# Reshaping a minibinder against a PIN domain protein

The starting design is a 94-residue minibinder that lays a β-hairpin and two helices against a PIN domain-containing protein from the Terrabacteria group.

Target: MTLVNKPARPAITTKDYELAAEFFNTCRRNGVQGSNTDFLICAVAHRRGYSIYTTDKDFENFRSYIPVVLY

Starting binder: SRAERARLERLRREAEAELAELRAARDALEEPDDDLDELIEQYERIIAEIEEQIRAPKKVYLIRPGDVVPVEVSAEFFKFLLARARRRARRYLQ

Folding the sequences together gives this model.
Amino acid sequence: MTLVNKPARPAITTKDYELAAEFFNTCRRNGVQGSNTDFLICAVAHRRGYSIYTTDKDFENFRSYIPVVLY
Amino acid sequence: SRAERARLERLRREAEAELAELRAARDALEEPDDDLDELIEQYERIIAEIEEQIRAPKKVYLIRPGDVVPVEVSAEFFKFLLARARRRARRYLQ
Repeated sequence: MTLVNKPARPAITTKDYELAAEFFNTCRRNGVQGSNTDFLICAVAHRRGYSIYTTDKDFENFRSYIPVVLY
Repeated sequence: SRAERARLERLRREAEAELAELRAARDALEEPDDDLDELIEQYERIIAEIEEQIRAPKKVYLIRPGDVVPVEVSAEFFKFLLARARRRARRYLQ
């Protein structure tokens, strides 16, 4: 995953993937399904203090179970 | 971009070829292999995500005060996911 306009940004880390896996399991246990892409975006956003702006409605479904902040 | 779409399509085809080999390996087994079944499901999921990215690229922005960063879900991201899956697949693929 590449963040545009930040040329020296670090690559996706092991901690990002670990948190994404935790988010996947949490949502799945509650009947909410999402993609690898969605949960990795959520993990990166959470760990780095971002809100997420998107037209993808799947992110609305995650808010009840994992720390997603929508813009 | 057209170049990024081409990279995604190539990666999808590579993953599909590998998935076909994994399915053949599963079908050759006398007994179910849970690790192989899980790996097949992982490949199917990655392929579906690549196809969706090709069909309807995600538009996602990360926002905080003074900082708006577009997220680019690229072939590089899926190569990373596949690298993890390929490591698990090594013992089943030749």

The hairpin's first strand pairs with target S51 and Y53, and its second with the target's N-terminal tail. From helix 2, binder E49 hydrogen-bonds to target N36 and T37, while helix 3 rests on target Y17 and L40. All structures and binding effects here come from prediction, not from laboratory tests. Swaps always name binder residues, and each variant is compared with the reference, the best design so far.

## 1. Q53→L/I63→K/R64→K

Binder Q53 has no steady contact, I63 lies on target Y53 and Y71, and R64 hydrogen-bonds to target R48 and Y50. In this binder, the swaps leave predicted binding about the same. The pose shifts, K63 keeps the strand pairing and hydrogen-bonds to target Y71, and K64 only rests on Y50. Gains and losses may cancel.

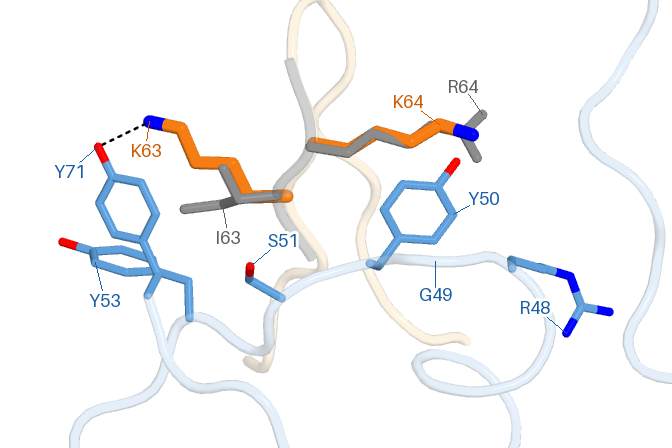
I63→K and R64→K near target R48, Y50, Y53 and Y71, with old side chains gray, new ones orange and target residues blue. Here and below, any dashes link polar atoms that lie close in one sampled model; the text goes by what most predictions agree on, which may be fewer bonds.

## 2. E49→I/P70→A/L81→M

Binder E49 bonds to the backbone and side chains of target N36 and T37, P70 pairs with target V4, and L81 touches N36. The predicted consequence for complex formation is a large loss. In a shifted pose, I49 meets target T37 and L40, M81 meets I12, and A70 loses its pairing. Isoleucine cannot replace a carboxylate's hydrogen bonds, a plausible but unisolated cause.

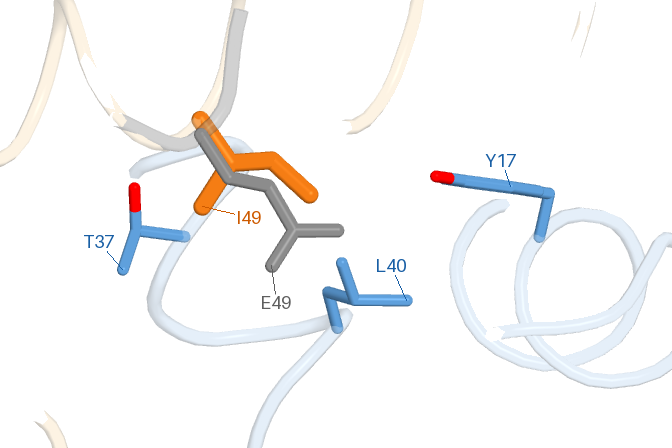
E49→I near target Y17, T37 and L40, with the old binder laid onto the new pose.

## 3. K58→T/V71→F/F78→S

Binder K58 forms salt bridges with target D38 and D56, V71 touches target M1 and I41, and F78 grazes T37. When modeled, the complex is greatly destabilized. No reliable pose emerges, so there are no contacts to explain why.

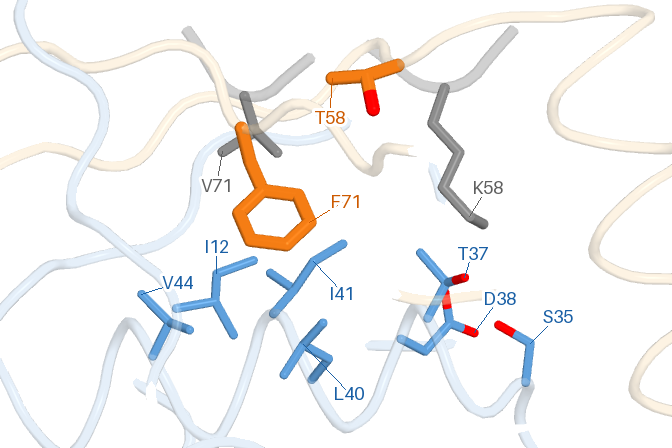
V71→F and K58→T near target T37, D38, I41 and V44.

## 4. K58→H

Here only the lysine bridging target D38 and D56 changes. In this binder, the swap sharply reduces predicted binding. H58 finds no steady partner. Histidine is shorter and mostly neutral, so this acidic patch probably needs a long, positive side chain, which would also fit variant 3.

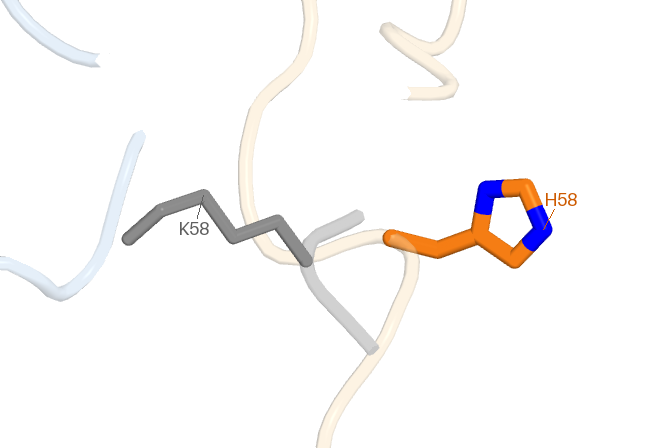
K58→H, with the old binder laid onto the new pose and no target residue close enough to draw.

## 5. E72→I

Binder E72 pairs with target T2 and leans on V4. The modeled effect on complex formation is negligible. I72 loses the V4 contact but keeps the pairing, which as a backbone interaction probably depends little on the side chain.

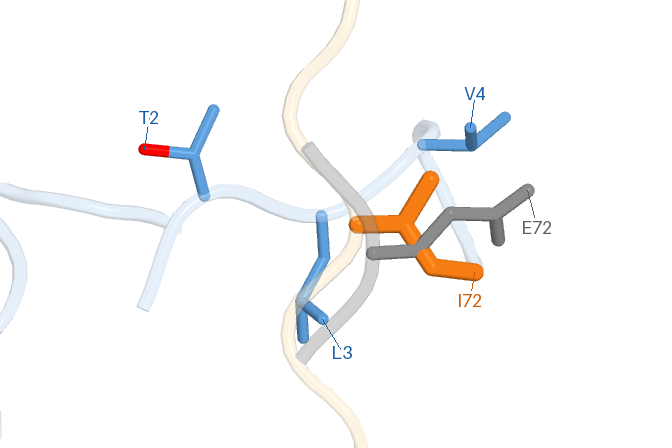
E72→I beside target T2, L3 and V4.

## 6. Y61→V

Binder Y61 both pairs with and lies against target Y53. When this swap is modeled, the complex is about as stable as before. Valine, a good strand former, keeps both interactions, so the ring seems dispensable in this pose.

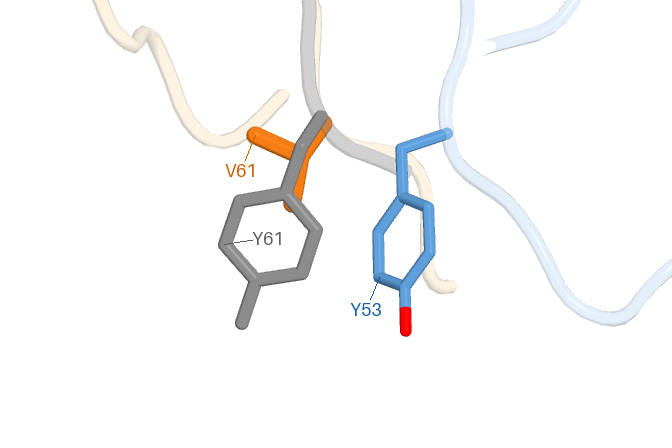
Y61→V beside target Y53.

## 7. K59→N/L62→F/V69→E

Binder K59 makes a backbone hydrogen bond to target T54, while L62 and V69 both touch target L3 and Y50. In this binder, the swaps reduce predicted binding. N59 keeps its bond and F62 spreads from target I41 to I52, but the pose shifts, E69 has no steady contact and binder D67 leaves Y50. A charge on this hydrophobic face may contribute.

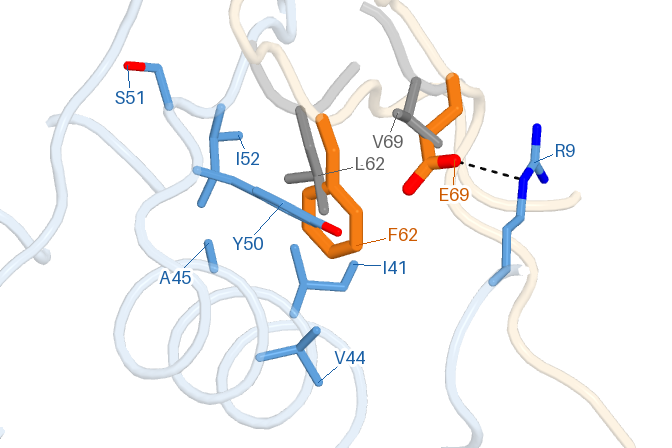
L62→F and V69→E near target R9, I41, V44, Y50 and I52.

## 8. Y61→W/L62→I/F80→I

Binder Y61 sits on target Y53, L62 on L3 and Y50, and F80 on Y17. For complex formation, the prediction is a large loss. The model finds no dependable pose, so although all the new residues are hydrophobic, their fit cannot be judged.

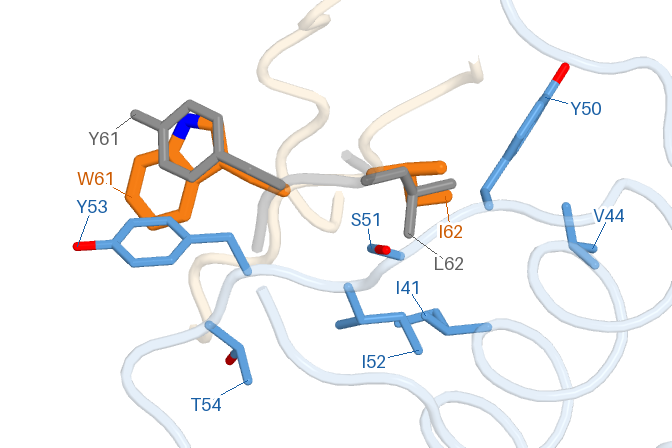
L62→I and Y61→W near target I41, Y50, I52 and Y53.

## 9. I63→K/R64→K/P70→E

Binder I63 covers target Y53 and Y71, R64 bonds to R48 and Y50, and P70 pairs with V4. When modeled, the complex is stabilized, and this variant becomes the reference.

The target's tail changes register: E70 pairs with target A8 and forms a salt bridge with R9. Both lysines lie against target tyrosines, and in the shifted pose binder E38 reaches target R28 and binder R45 meets F24. Unlike proline, glutamate offers a backbone NH and a negative charge. The lysines brought no gain in variant 1, which points toward P70→E, though it is never tested alone.

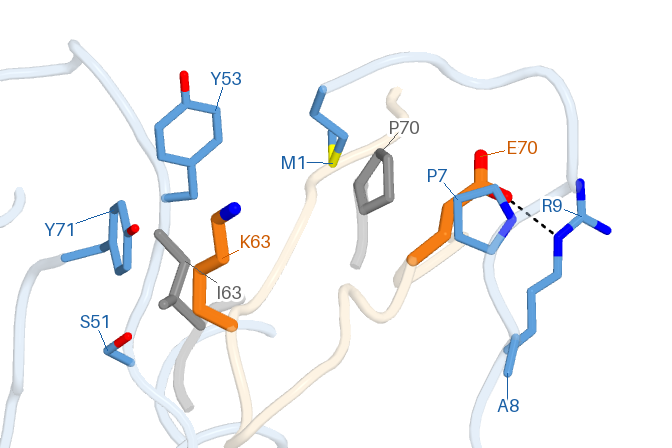
I63→K and P70→E near target P7, A8, R9, Y53 and Y71.

## 10. V69→E

Binder V69 now nestles against target P10 and Y50. In this binder, glutamate greatly reduces predicted binding. E69 gains a salt bridge to target R48 and a hydrogen bond to Y50, but binder E70 loses its pairing with A8. The new polar contacts apparently cost the tail its seating, consistent with variant 7 in disfavoring glutamate here.

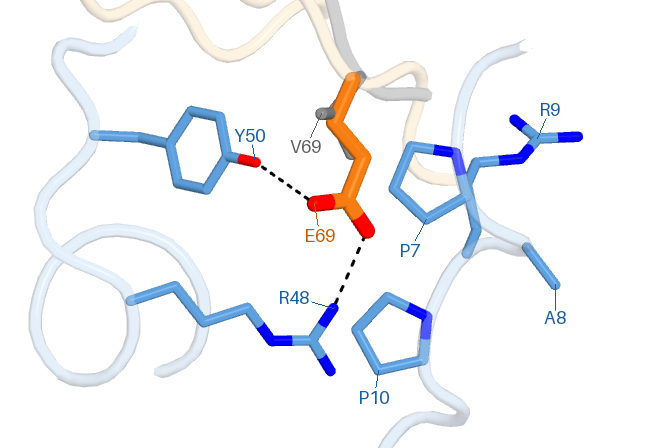
V69→E among target A8, R9, P10, R48 and Y50.

## 11. E38→D/L62→F/E72→Q

Binder E38 and E72 form salt bridges with target R28 and R9 respectively, and L62 touches A45, Y50 and I52. The computed result for complex formation is a large loss. The shorter D38 and neutral Q72 both lose their partners. F62 again spreads further, and again the pose shifts. Lost charge pairs and added bulk could both matter.

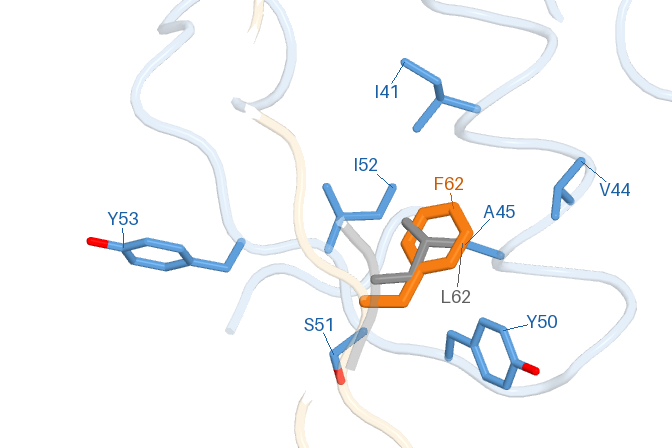
L62→F among target I41, V44, A45, Y50 and I52.

## 12. V69→A

Again the swap concerns the valine against target P10 and Y50. When it is modeled, the complex is stabilized, making this the new reference. A69 keeps those contacts and adds target A8, while binder K64 bonds to the R48 backbone and binder D67 to Y50. A small nonpolar side chain probably lets the hairpin settle closer, as glutamate would not.

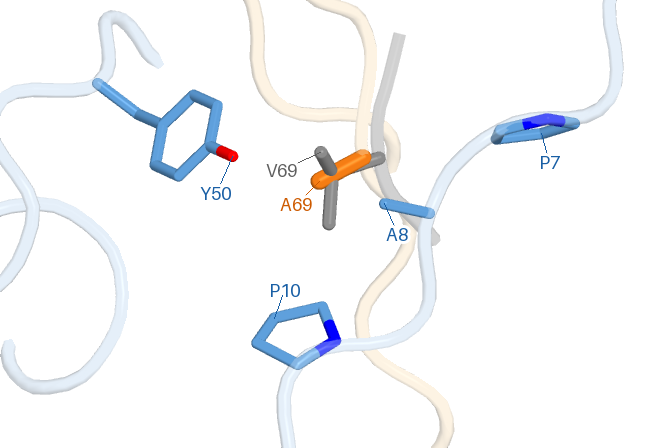
V69→A among target P7, A8, P10 and Y50.

## 13. E41→Q

Binder E41, in helix 2, has no steady target contact. In this binder, the swap has essentially no effect on predicted binding. Q41 is equally unengaged, so this charge seems unimportant.

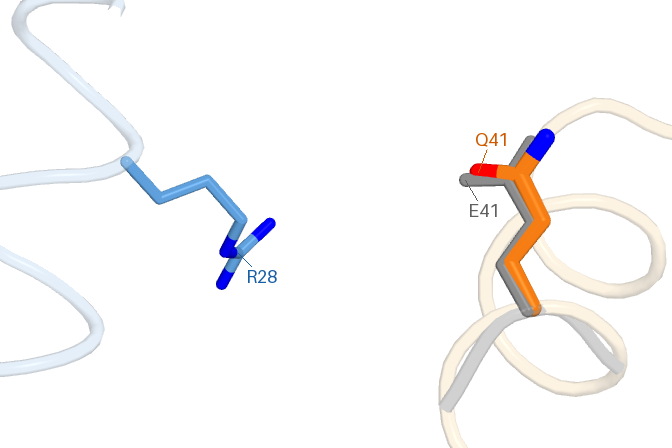
E41→Q near target R28.

## 14. Y61→R/K63→R/F77→M

Binder Y61 touches target P7 and Y53, K63 lies on Y53 and Y71, and F77 sits among Y17, A20, N36, T37 and L40. The predicted consequence for the complex is a loss. Strand pairing survives, but R61 leaves target P7, R63 leaves Y53, and M77 retains only Y17 and L40. Methionine may fill that hollow less well than a ring, though the swaps cannot be separated.

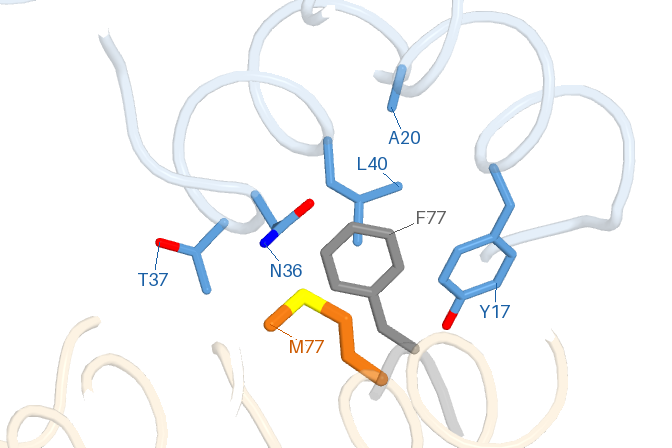
F77→M among target Y17, A20, N36, T37 and L40.

## 15. V68→F/E76→D/L81→M

Binder V68 touches target P7 and pairs with A8, E76 brushes Y17, and L81 meets N36. When modeled, the complex is destabilized. The new residues keep those contacts, and only binder R45's hydrogen bond to target Q33 goes, so the contacts explain little.

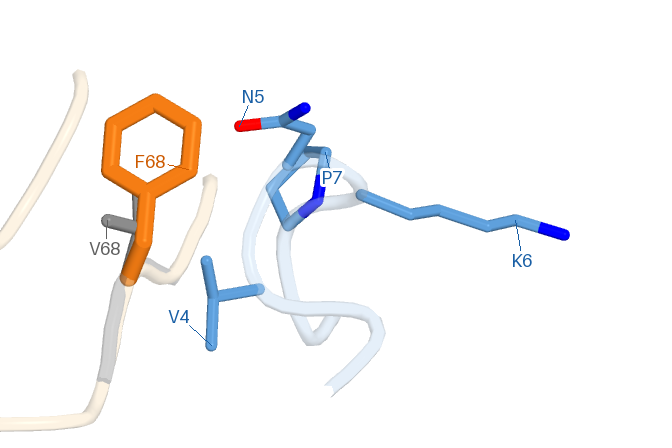
V68→F beside target V4, N5, K6 and P7.

## 16. V60→I/D67→S/L81→Y

Binder V60 touches target I41, D67 bonds to and rests on Y50, and L81 meets N36. In this binder, the swaps cut predicted binding substantially. I60 stays on target I41, S67 keeps only the hydrogen bond, and Y81 adds Y17 and L40. However, binder K58 leaves target I41 and binder V71 leaves V44, suggesting that extra bulk disturbs the seating.

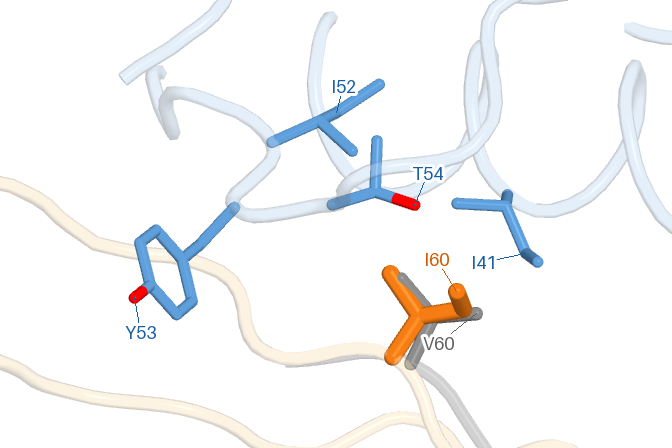
V60→I near target I41, I52, Y53 and T54.

## 17. E72→Y/E76→I/L81→M

Binder E72 now only skims target R9 and I12, E76 brushes Y17, and L81 meets N36. The modeled outcome for complex formation is a large loss. Local contacts change little, yet helix 2 loses its hold on target F24, R28 and Q33. How the swaps cause that is unclear.

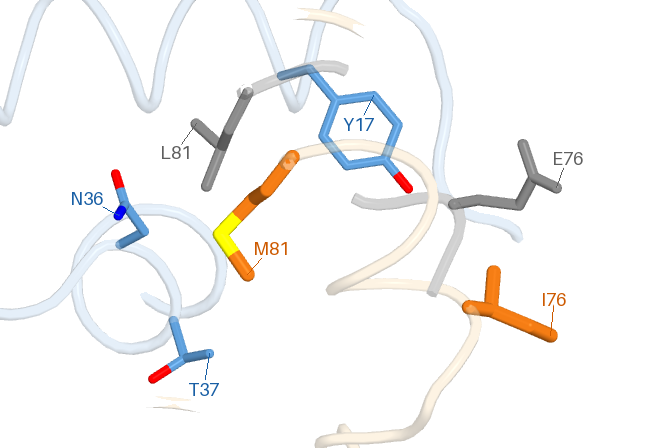
L81→M and E76→I near target Y17, N36 and T37.

## What this target wants

The best design is variant 12, carrying I63→K/R64→K/V69→A/P70→E. It is predicted to bind far better than the start, with a confidently modeled interface.

Final binder: SRAERARLERLRREAEAELAELRAARDALEEPDDDLDELIEQYERIIAEIEEQIRAPKKVYLKKPGDVAEVEVSAEFFKFLLARARRRARRYLQ

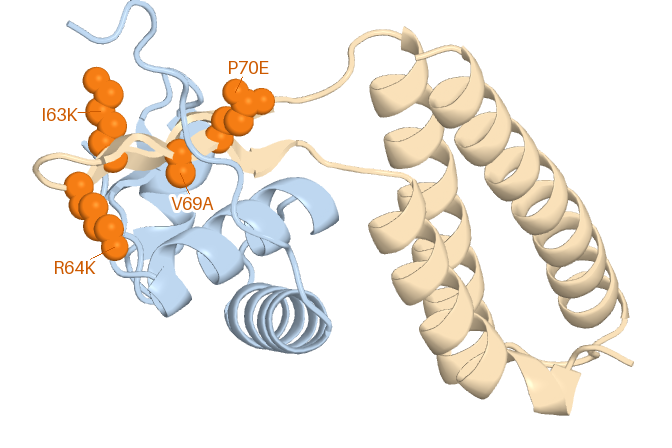
The whole final complex, target pale blue and binder pale orange, with side chains that differ from the start as orange spheres.

The predictions favor a hairpin paired with target S51 and Y53 on one side and A8 on the other. The clearest preferences, from single swaps, are lysine at binder 58, facing target D38, and a small nonpolar residue at 69, against P10 and Y50.

Support for the rest comes from combined swaps. The predictions favor glutamate at binder 70 for target R9, at 38 for R28, and at 49 for the N36–T37 loop. They also favor leucine at binder 62, against target Y50 and I52, and phenylalanine at 77, between Y17 and L40. Lysines at 63 and 64 sit comfortably on the target's tyrosines.

They argue against losing the charge at binder 58 or adding glutamate at 69. Every variant replacing binder L62 or L81 also fares worse, though neither is changed alone. Extra contacts from a larger side chain are no guarantee of better predicted binding when the neighboring contacts slip.